# Reading a minibinder interface on GG12239, change by change

Target, GG12239 from the melanogaster group (possibly one domain of it): MGNAAHVAIIGHWKKSDMLLLNQNIFVQGRKRAKVSHKFHYTQKSDPKVISAVVLTNYDKSTFGAEGSLLEGGPNNIYCSIRLSARNNHDINFNLKIYSNNNVLQ

Binder, a 91-residue minibinder, as it starts: NGYRTYIEMEYEAGPGDSELDRLLEAVAEANAERIASGGRSEEANRALAEAKARLRAFLARELGLPPEDIEVEADDEDARRIRVYIYHYEN

Folding the sequences together gives this model.
């Protein structure tokens, strides 16, 4: 297996979609602890429907970190994710959230 | 628009000689008594609160964070499992 970055797309991304959020997320690993990072995104004014949540794991050589959707995401205007790492492994991800510009009623 | 984040560290108490090991064990011992009493032992509850405060203070020093940004939670089912939350906001 190569060392390519692992990309996970939740939902349906299109090239024409608008970028709502682009955030690098790094949490240093700890001895004796599993580390996780919960990330909750909200929109206040002019909320747009999320089309895709894209997680890129930059640590190509590690099997000790993963990401998942907890709540919201595609077809919603909010998104909660959990990034998790095993003992002594770092969280090193990029998170992008896209919109198809629809509005919830 | 904005986001809220927090970091969770999940520790398991166990044998060891470090200050962290001793602090984790103190939480686990008090929590085991809290669980066994169904939360009804005032002595166990007080010991648990004190053990959690000492662990919180240690972690605040080690991480270079204000103690108010750190919350320690003892698991309700597994006395040896201890979760630590660190709260942070970014815009």
């Amino acid at each position: 297996m190569g060392n390519a970055a692992h990309v996970a797309i939740i939902g349906h991304w299109k090239k024409s979609d608008m970028l709502l959020l682009n955030q690098n997320i790094f949490v240093q690993g700890r001895k004796r602890a599993k580390v996780s990072h919960k990330f909750h995104y909200t929109q206040k004014s002019d909320p747009k429907v999320i089309s895709a949540v894209v997680l890129t794991n930059y640590d190509k050589s590690t099997f000790g970190a993963e990401g998942s959707l907890l709540e919201g995401g595609p077809n919603n205007i909010y998104c909660s994710i959990r990034l998790s790492a095993r003992n002594n492994h770092d969280i090193n991800f990029n998170l992008k959230i896209y919109s198809n510009n629809n509005v919830l009623q | 628009n904005g986001y809220r984040t927090y970091i969770e560290m999940e520790y398991e108490a166990g044998p060891g000689d470090s200050e962290l090991d001793r602090l984790l064990e103190a939480v686990a011992e008090a929590n085991a008594e809290r669980i066994a009493s169904g939360g009804r032992s005032e002595e166990a509850n007080r010991a648990l609160a004190e053990a959690k405060a000492r662990l919180r203070a240690f972690l605040a020093r080690e991480l270079g964070l204000p103690p108010e940004d750190i919350e320690v939670e003892a698991d309700d089912e597994d006395a040896r499992r201890i979760r630590v939350y660190i709260y942070h906001y970014e815009n």

All structures and outcomes here come from computation, not from experiment. Whether any of these designs really binds is unknown.

The modelled site centres on a target strand, roughly Lys34 to Thr42. The binder's first strand lies along it in the opposite direction. Gly2, Arg4, Tyr6, Glu8 and Glu10 pair backbone to backbone with the target's Thr42, His40, Lys38, Ser36 and Lys34. The residues between them use their side chains: Tyr3 meets Leu21, Gln23 and Phe39, Thr5 meets His37 and Phe39, Ile7 meets Val27 and His37, and Tyr11 meets Arg32 and Ala33. At one end, the binder's Asn1 touches the target's Gln43 and Lys44. At the other, the binder's Asp21, on its first helix, forms a salt bridge with the target's Arg32.

Much of this surface is basic, with Arg30, Lys31, Arg32, Lys34, Lys38 and Lys44 all close by. Each variant below is compared with the current lead, which at first is the starting design. Try to answer each question before reading on.

## 1. Glu8Ser and Ala13Ser

Would you keep the Glu8Ser, Ala13Ser variant or drop it?

Prediction: Drop it; binding suffers. Glu8 sits mid-strand and pairs through its backbone with the target's Ser36, while Ala13, in the loop that follows, only grazes Arg32. With both serines in place, the model no longer settles on a trustworthy placement, so there are no new contacts to explain the loss. The two changes can't be separated here. The current lead stays the starting design.

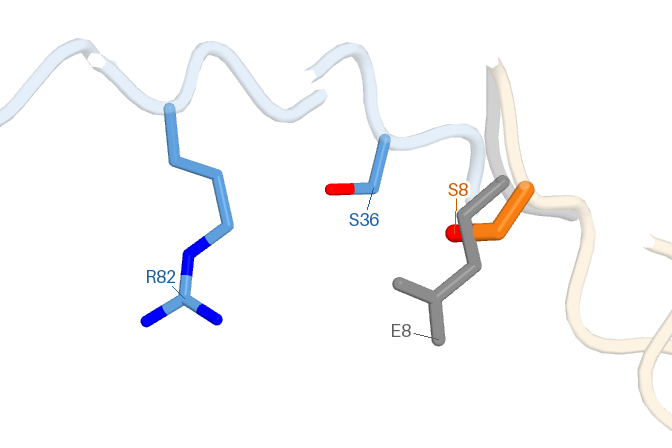
Close-up of Glu8Ser near the target's Ser36, with the old side chain in gray, the new one in orange and target residues in blue. These views use one predicted model apiece and draw its polar contacts as dashes; a bond that most other predictions lack is treated as absent in the text.

## 2. Glu8Ala and Leu24Phe

Will Glu8Ala with Leu24Phe let the binder engage the target more strongly?

Prediction: No, less strongly. Position 8 again starts from its backbone pairing with Ser36. Leu24, on the first helix, has only a marginal contact with Arg32. Alanine shortens one side chain and phenylalanine enlarges the other, and the modelled complex loses its well-defined arrangement. The contacts don't show which change matters more. The lead is unchanged.

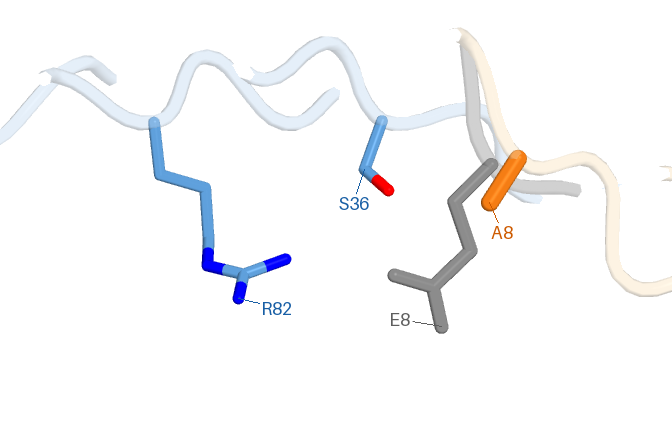
Close-up of Glu8Ala beside the target's Ser36.

## 3. Tyr11Lys

Does the Tyr11Lys variant represent an improvement in binding to the target?

Prediction: No, a regression, and a large one. Tyr11 lies near the end of the first strand, with its ring against the target's Arg32 and Ala33. Lysine replaces that ring with a positive charge beside a cluster of positive charges, so repulsion is a likely reason. The model offers no reliable pose in which to check this. The starting design remains the current lead.

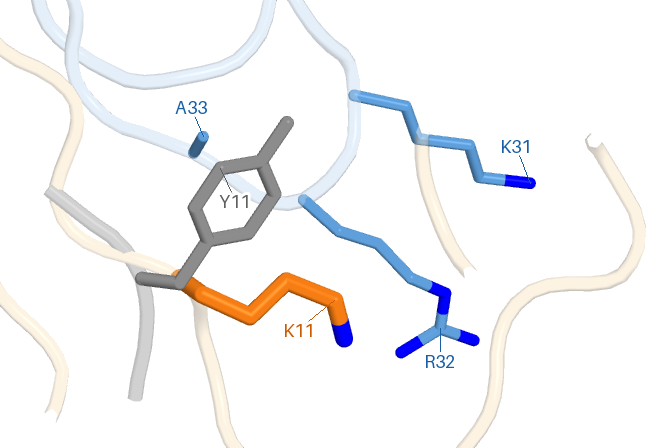
Close-up of Tyr11Lys near the target's Lys31, Arg32 and Ala33.

## 4. Asn1Ser and Met9Tyr

Is the Asn1Ser, Met9Tyr variant predicted to strengthen or weaken binding to the target?

Prediction: Predicted to strengthen it. At the binder's first residue, asparagine touches Gln43 and hydrogen-bonds to the backbone of Lys44; serine gives up that bond but rests against Tyr41 and Gln43. On the strand, Met9 makes only light contact with Arg30, Ala33, Lys34 and Val35. Tyr9 sits firmly against Arg30, Ala33 and Val35, and its side chain hydrogen-bonds to the backbone of Gln28. Glu12 also gains full backbone pairing with Arg32. The larger, aromatic Tyr9 probably contributes, though the pair was tested only together. Both changes are carried forward in the new current lead.

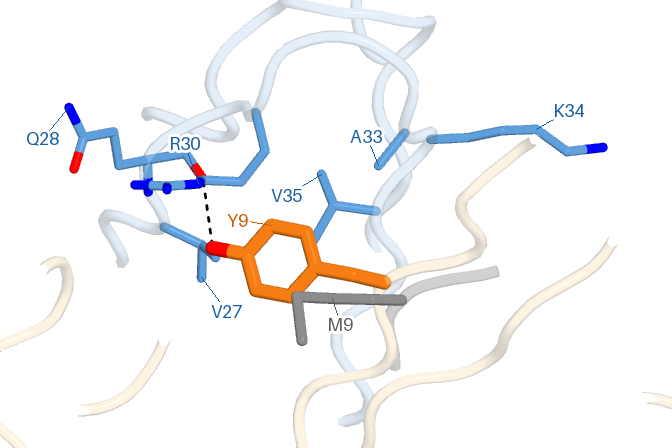
Close-up of Met9Tyr among the target's Gln28, Arg30, Ala33 and Val35.

## 5. Arg4Val and Glu8Leu

Is Arg4Val with Glu8Leu deleterious to binding of the target?

Prediction: No, it is neutral. Both positions pair with the target strand through their backbones, position 4 with His40 and position 8 with Ser36, and both pairings survive. Glu10 also gains contact with Lys34. Since the backbone does the listed work at these two sites, swapping the side chains may cost little in this combination. The variant isn't adopted, so Arg4 and Glu8 remain in the lead.

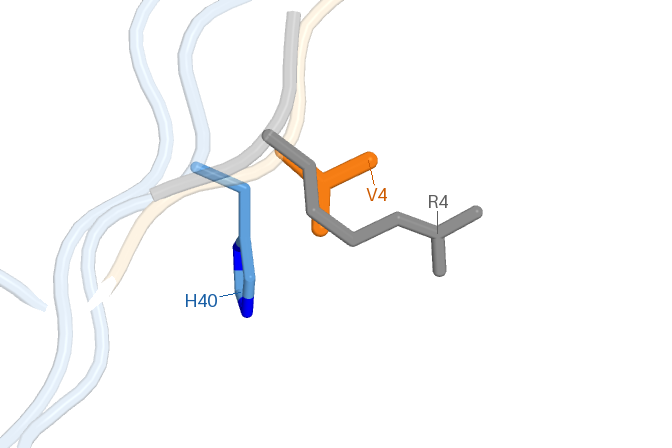
Close-up of Arg4Val beside the target's His40.

## 6. Tyr11Phe and Leu24Glu

Would you keep the Tyr11Phe, Leu24Glu variant or drop it?

Prediction: Drop it; binding suffers badly. In the current lead, Tyr11 lies against Arg30, Arg32 and Ala33 and hydrogen-bonds to Arg30. Phenylalanine keeps the ring but can't make that bond. Leu24 just brushes Arg32, and glutamate puts a negative charge there. The prediction no longer gives a dependable complex, so neither change can be singled out. The lead keeps Tyr11 and Leu24.

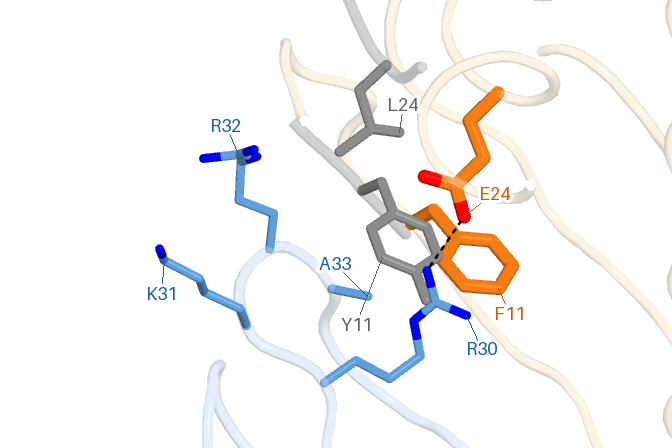
Close-up of Tyr11Phe and Leu24Glu near the target's Arg30, Lys31, Arg32 and Ala33.

## 7. Glu90Thr

Will Glu90Thr let the binder engage the target more strongly?

Prediction: No, about as strongly. Glu90 is on the binder's third strand, almost at the end of the chain, and has no lasting contact with the target. Threonine has none either. A position that adds nothing to the modelled interface can plausibly change without consequence. The lead keeps Glu90.

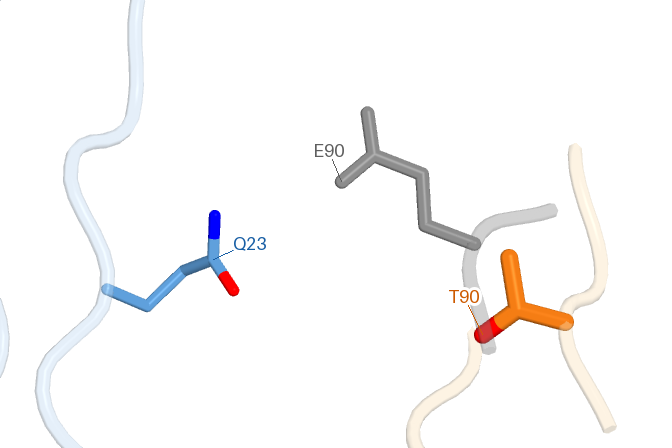
Close-up of Glu90Thr, with the target's Gln23 shown.

## 8. Glu8Phe

Does the Glu8Phe variant represent an improvement in binding to the target?

Prediction: No, a regression, and again a large one. Here position 8 changes alone, from a residue whose backbone pairs with Ser36 to a bulky aromatic one. The model then fails to place the binder with any assurance. Size may be the problem, but hydrophobicity alone is a poor explanation, because leucine was tolerated here alongside Arg4Val. Glu8 stays in the lead.

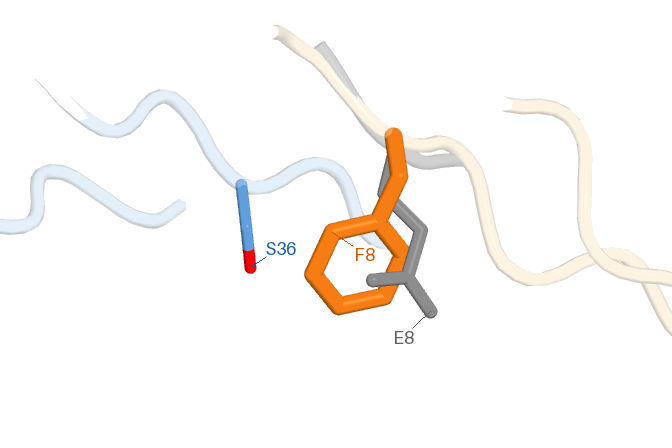
Close-up of Glu8Phe beside the target's Ser36.

## 9. Ile7Trp

Is the Ile7Trp variant predicted to strengthen or weaken binding to the target?

Prediction: Predicted to weaken it, by a wide margin. Ile7 is near the middle of the first strand, with its side chain against the target's Val27 and His37. Tryptophan is also largely hydrophobic but much bigger, and the predicted complex becomes unreliable. A likely reading is that this spot has too little room for it. Ile7 remains in the lead.

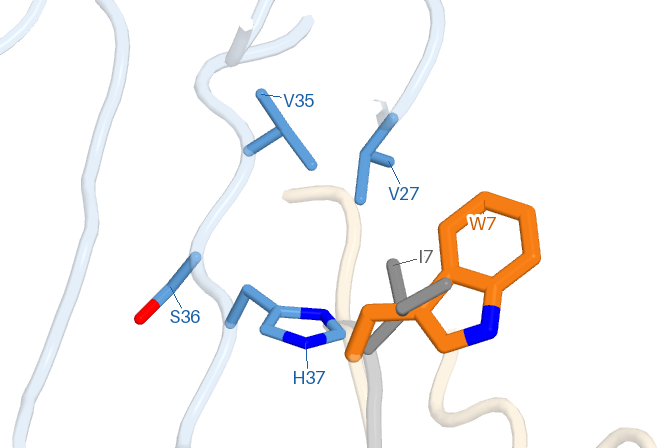
Close-up of Ile7Trp near the target's Val27, Val35 and His37.

## 10. Thr5Ser and Tyr6Ile

Is Thr5Ser with Tyr6Ile deleterious to binding of the target?

Prediction: No; it is advantageous. Thr5 touches His37 and Phe39. Ser5 lets go of Phe39 but stays on His37 and adds a hydrogen bond to it. Next door, Tyr6 pairs with Lys38 through its backbone and lays its side chain on that lysine; Ile6 keeps only the backbone pairing. The new bond to His37 may help, but the gain belongs to the pair. Both changes join the current lead.

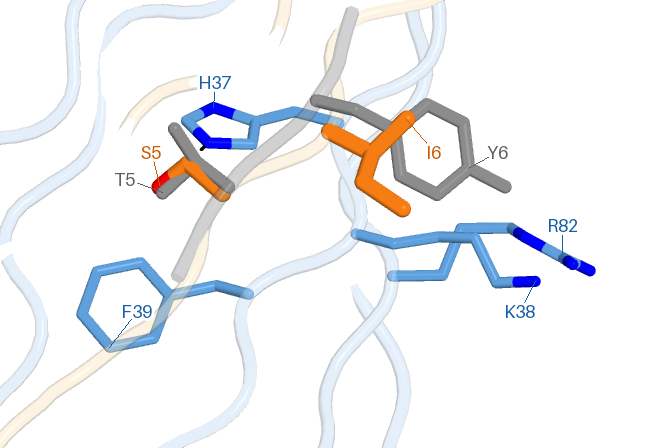
Close-up of Thr5Ser and Tyr6Ile near the target's His37, Lys38 and Phe39.

## 11. Ile7Val and Ala13Val

Would you keep the Ile7Val, Ala13Val variant or drop it?

Prediction: Either way; binding doesn't shift. Val7 still rests against Val27 and His37, as Ile7 does. In the loop, Ala13 has a faint contact with Arg32 that Val13 loses. Valine is close to isoleucine in shape and polarity, which fits the flat result. The lead goes on with Ile7 and Ala13.

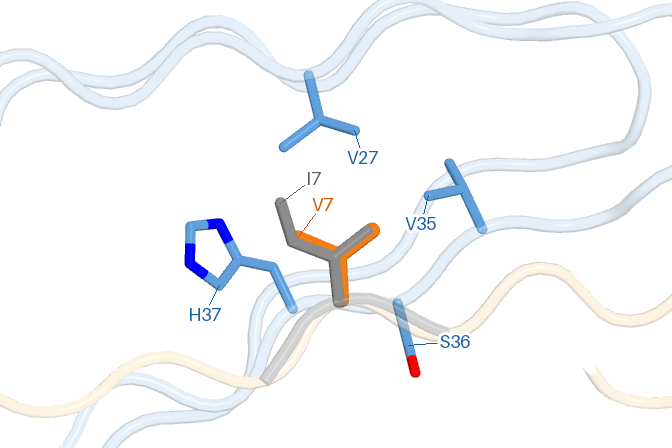
Close-up of Ile7Val near the target's Val27 and His37.

## 12. Tyr9Arg

Will Tyr9Arg let the binder engage the target more strongly?

Prediction: No, less strongly. In the lead, Tyr9 lies on Arg30, Ala33 and Val35 and hydrogen-bonds to the backbone of Gln28. With arginine, the whole binder shifts to a different pose, where Arg9 touches Phe39 and bonds to the backbone of Asn24. A positive charge probably suits the neighbourhood of Arg30 poorly, which would fit the move away. Tyr9 stays in the lead.

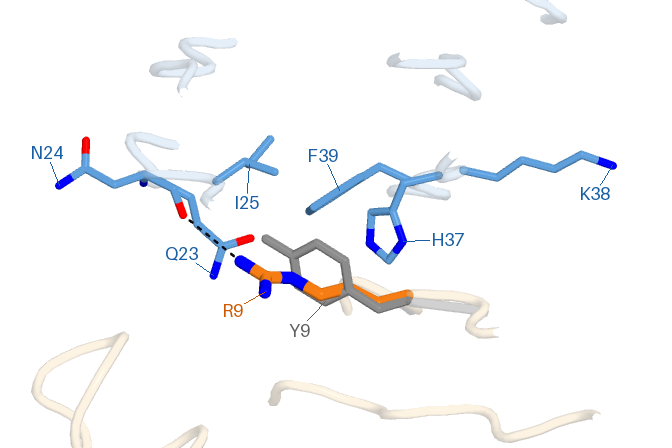
Close-up of Tyr9Arg, with the old binder laid onto the new pose, near the target's Asn24 and Phe39.

## 13. Gly2Arg and Tyr11Leu

Does the Gly2Arg, Tyr11Leu variant represent an improvement in binding to the target?

Prediction: No; binding is neither better nor worse. Arg2 keeps the backbone pairing with Thr42 and adds contact with Lys44. Leu11 holds on to Ala33 but loses Arg30 and Arg32, which the tyrosine ring covers. Elsewhere, Ser1 gains a hydrogen bond to Tyr41 and Ser5 a contact with Phe39, while Tyr9 loses Ala33. These gains and losses may offset one another. The lead keeps Gly2 and Tyr11.

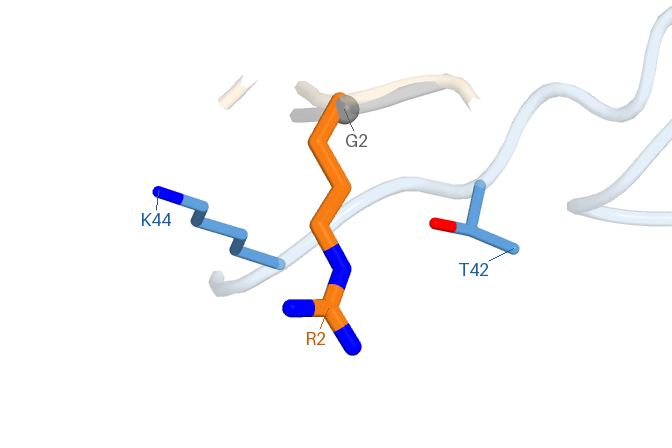
Close-up of Gly2Arg near the target's Thr42 and Lys44.

## 14. Ser18Asp

Is the Ser18Asp variant predicted to strengthen or weaken binding to the target?

Prediction: Predicted to strengthen it. Ser18 is in the loop before the first helix and has no lasting contact with the target. Asp18 forms a salt bridge with Lys31, and nearby Leu20 comes to rest on the same lysine. A negative charge facing a positive one is the natural explanation, and here it is the only change. Asp18 enters the current lead.

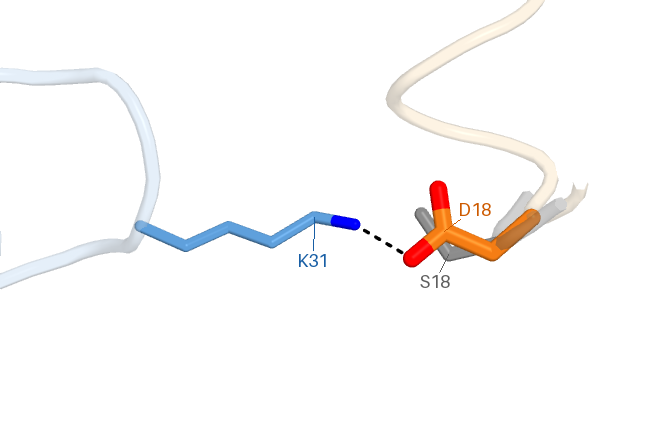
Close-up of Ser18Asp facing the target's Lys31.

## 15. Ser5Asp and Asp21Gly

Is Ser5Asp with Asp21Gly deleterious to binding of the target?

Prediction: Yes, deleterious, and strongly so. Asp5 keeps both the contact and the hydrogen bond that Ser5 has with His37. Asp21, however, bridges Lys31 and Arg32 in the lead, and Gly21 only skims Arg32. Asp18 picks up a salt bridge with Arg32, but Glu10 loses Lys34, Tyr11 loses Arg30 and the backbone of Pro15 loses its bond to Arg32. The missing charge at position 21 is a likely factor, although Ser5Asp can't be cleared. The lead keeps Ser5 and Asp21.

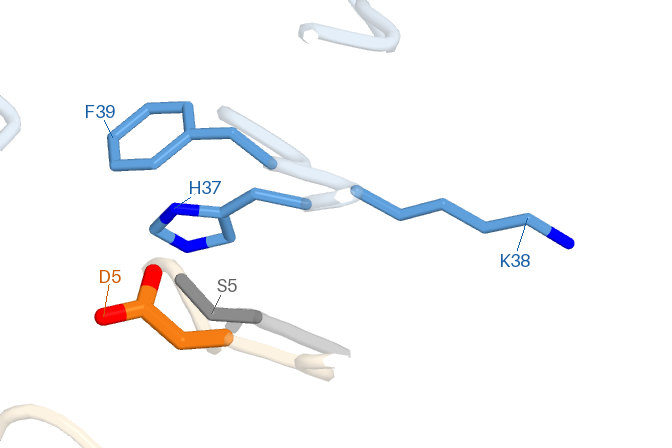
Close-up of Ser5Asp near the target's His37, Lys38 and Phe39.

## 16. Asp18Met

Would you keep the Asp18Met variant or drop it?

Prediction: Drop it; binding suffers. Asp18 holds Lys31 through a salt bridge, and Met18 finds no stable partner on the target. Leu20 also loses its contact with Lys31, and Asp21 its salt bridge to that residue. Methionine has no charge to offer the lysine, which probably explains much of the loss. Asp18 stays in the lead.

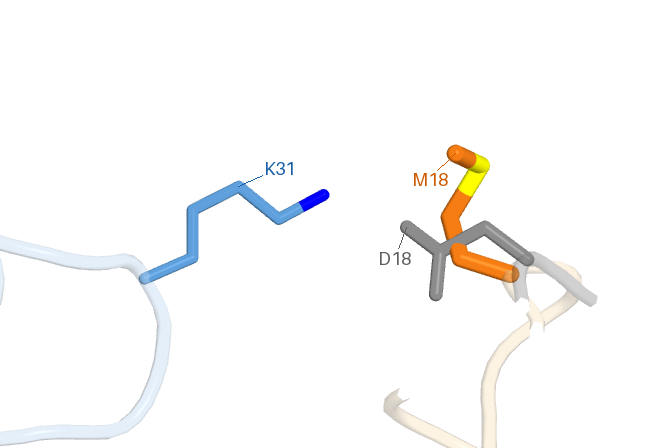
Close-up of Asp18Met near the target's Lys31.

## 17. Glu10Val, Tyr11Phe, Leu20Gln and Leu63Met

Will Glu10Val, Tyr11Phe, Leu20Gln and Leu63Met together let the binder engage the target more strongly?

Prediction: Yes, more strongly. On the first strand, Val10 keeps both the backbone pairing and the side-chain contact with Lys34, and Phe11 still covers Arg30, Arg32 and Ala33. On the first helix, Leu20 rests on Lys31, whereas Gln20 hydrogen-bonds to Arg30 and to the backbone of Lys31. On the second helix, position 63 touches Arg30 only lightly before and after, while nearby Leu59 gains contact with that arginine. The polar Gln20 may help, but four changes share the credit. All four are carried into the current lead.

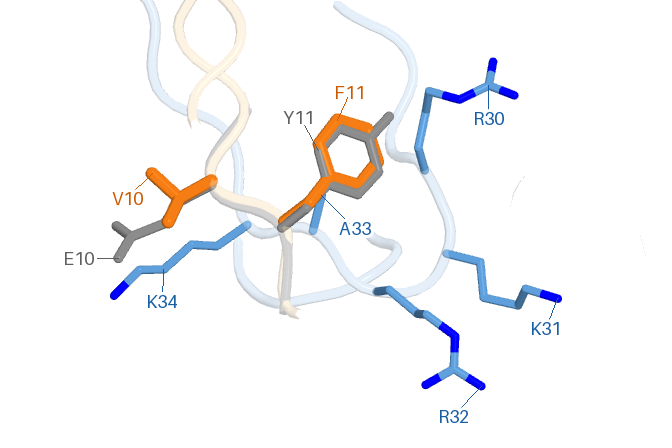
Close-up of Glu10Val and Tyr11Phe near the target's Arg30, Arg32, Ala33 and Lys34.

## 18. Gly2Ser

Does the Gly2Ser variant represent an improvement in binding to the target?

Prediction: No; binding is neither better nor worse. Gly2 pairs with Thr42 through its backbone near the start of the first strand. Ser2 keeps that pairing and adds a hydrogen bond to the same threonine, yet the predicted outcome doesn't move. The contacts alone don't say why the extra bond brings no benefit. The lead retains Gly2.

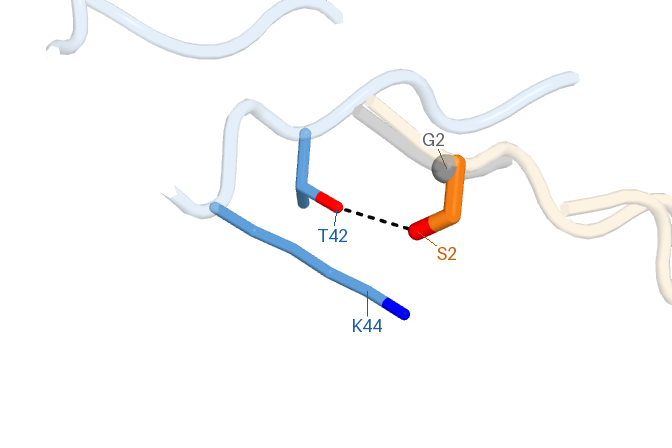
Close-up of Gly2Ser near the target's Thr42 and Lys44.

## 19. Val10Gln

Is the Val10Gln variant predicted to strengthen or weaken binding to the target?

Prediction: Predicted to weaken it, and greatly. Gln10 keeps the backbone pairing with Lys34 but loses the side-chain contact that Val10 makes with that residue. Losing it may contribute, yet one contact seems a small cause for so large a drop, and the other contacts offer no further clue. Val10 stays.

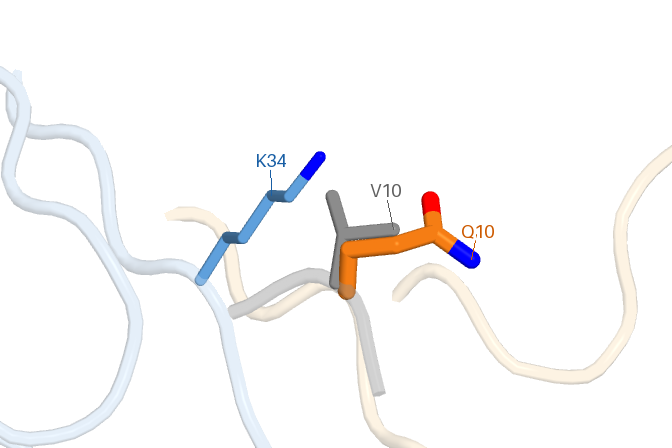
Close-up of Val10Gln beside the target's Lys34.

## The final design

The lead that emerges is the variant with Glu10Val, Tyr11Phe, Leu20Gln and Leu63Met, built on the earlier accepted changes. It is predicted to bind far better than the starting design, with a confidently modelled interface.

Final binder: SGYRSIIEYVFEAGPGDDEQDRLLEAVAEANAERIASGGRSEEANRALAEAKARLRAFLAREMGLPPEDIEVEADDEDARRIRVYIYHYEN

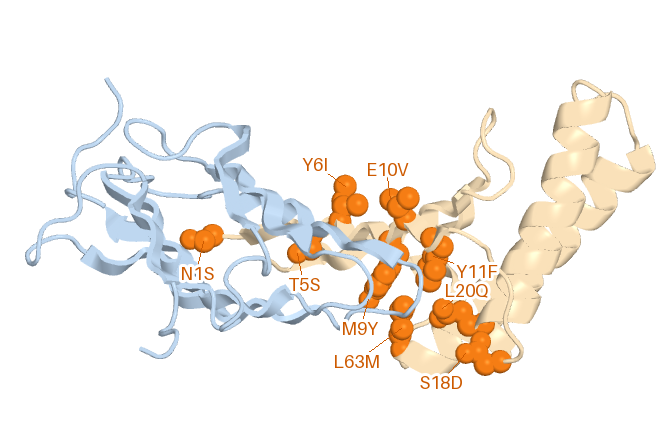
The whole final complex, with the target in pale blue, the binder in pale orange and the side chains that differ from the start as orange spheres.

## What this target wants from a binder

The predictions favor a binder strand that pairs along the target's Arg32 to Thr42, with binder positions 2, 4, 6, 8, 10 and 12 supplying the backbone bonds. Backbone pairing isn't enough by itself: Val10Gln keeps it and still falls far behind. At position 10, the side chain should also cover Lys34, as valine does and glutamate did before it. Position 8 is best left as glutamate. Phenylalanine fails there alone, serine and alanine fail in pairs, and leucine is tolerated in another pair.

Between the pairing positions, side chains matter most. Position 7 wants a medium-sized hydrophobic residue against Val27 and His37; isoleucine serves, valine appears equivalent, and tryptophan is too much. Position 9 favors tyrosine over arginine, and position 5 does well with a small serine on His37, though that gain came together with Tyr6Ile. Position 11 suits an aromatic ring over Arg30, Arg32 and Ala33. Phenylalanine belongs to one gaining and one losing combination, leucine to a neutral one, and lysine alone does badly.

The basic patch at Arg30, Lys31 and Arg32 calls for negative or polar partners. Asp18 has the clearest support, since it helps when added and hurts when removed. Asp21 probably matters too, although its loss was tested only alongside Ser5Asp. Gln20 is promising but unproven by itself.

The main things to avoid are positive charge at positions 9 and 11, oversized side chains at 7 and 8, and the loss of acidic residues facing Lys31. Changes at positions 2 and 90 bring no predicted gain, so effort is better spent elsewhere.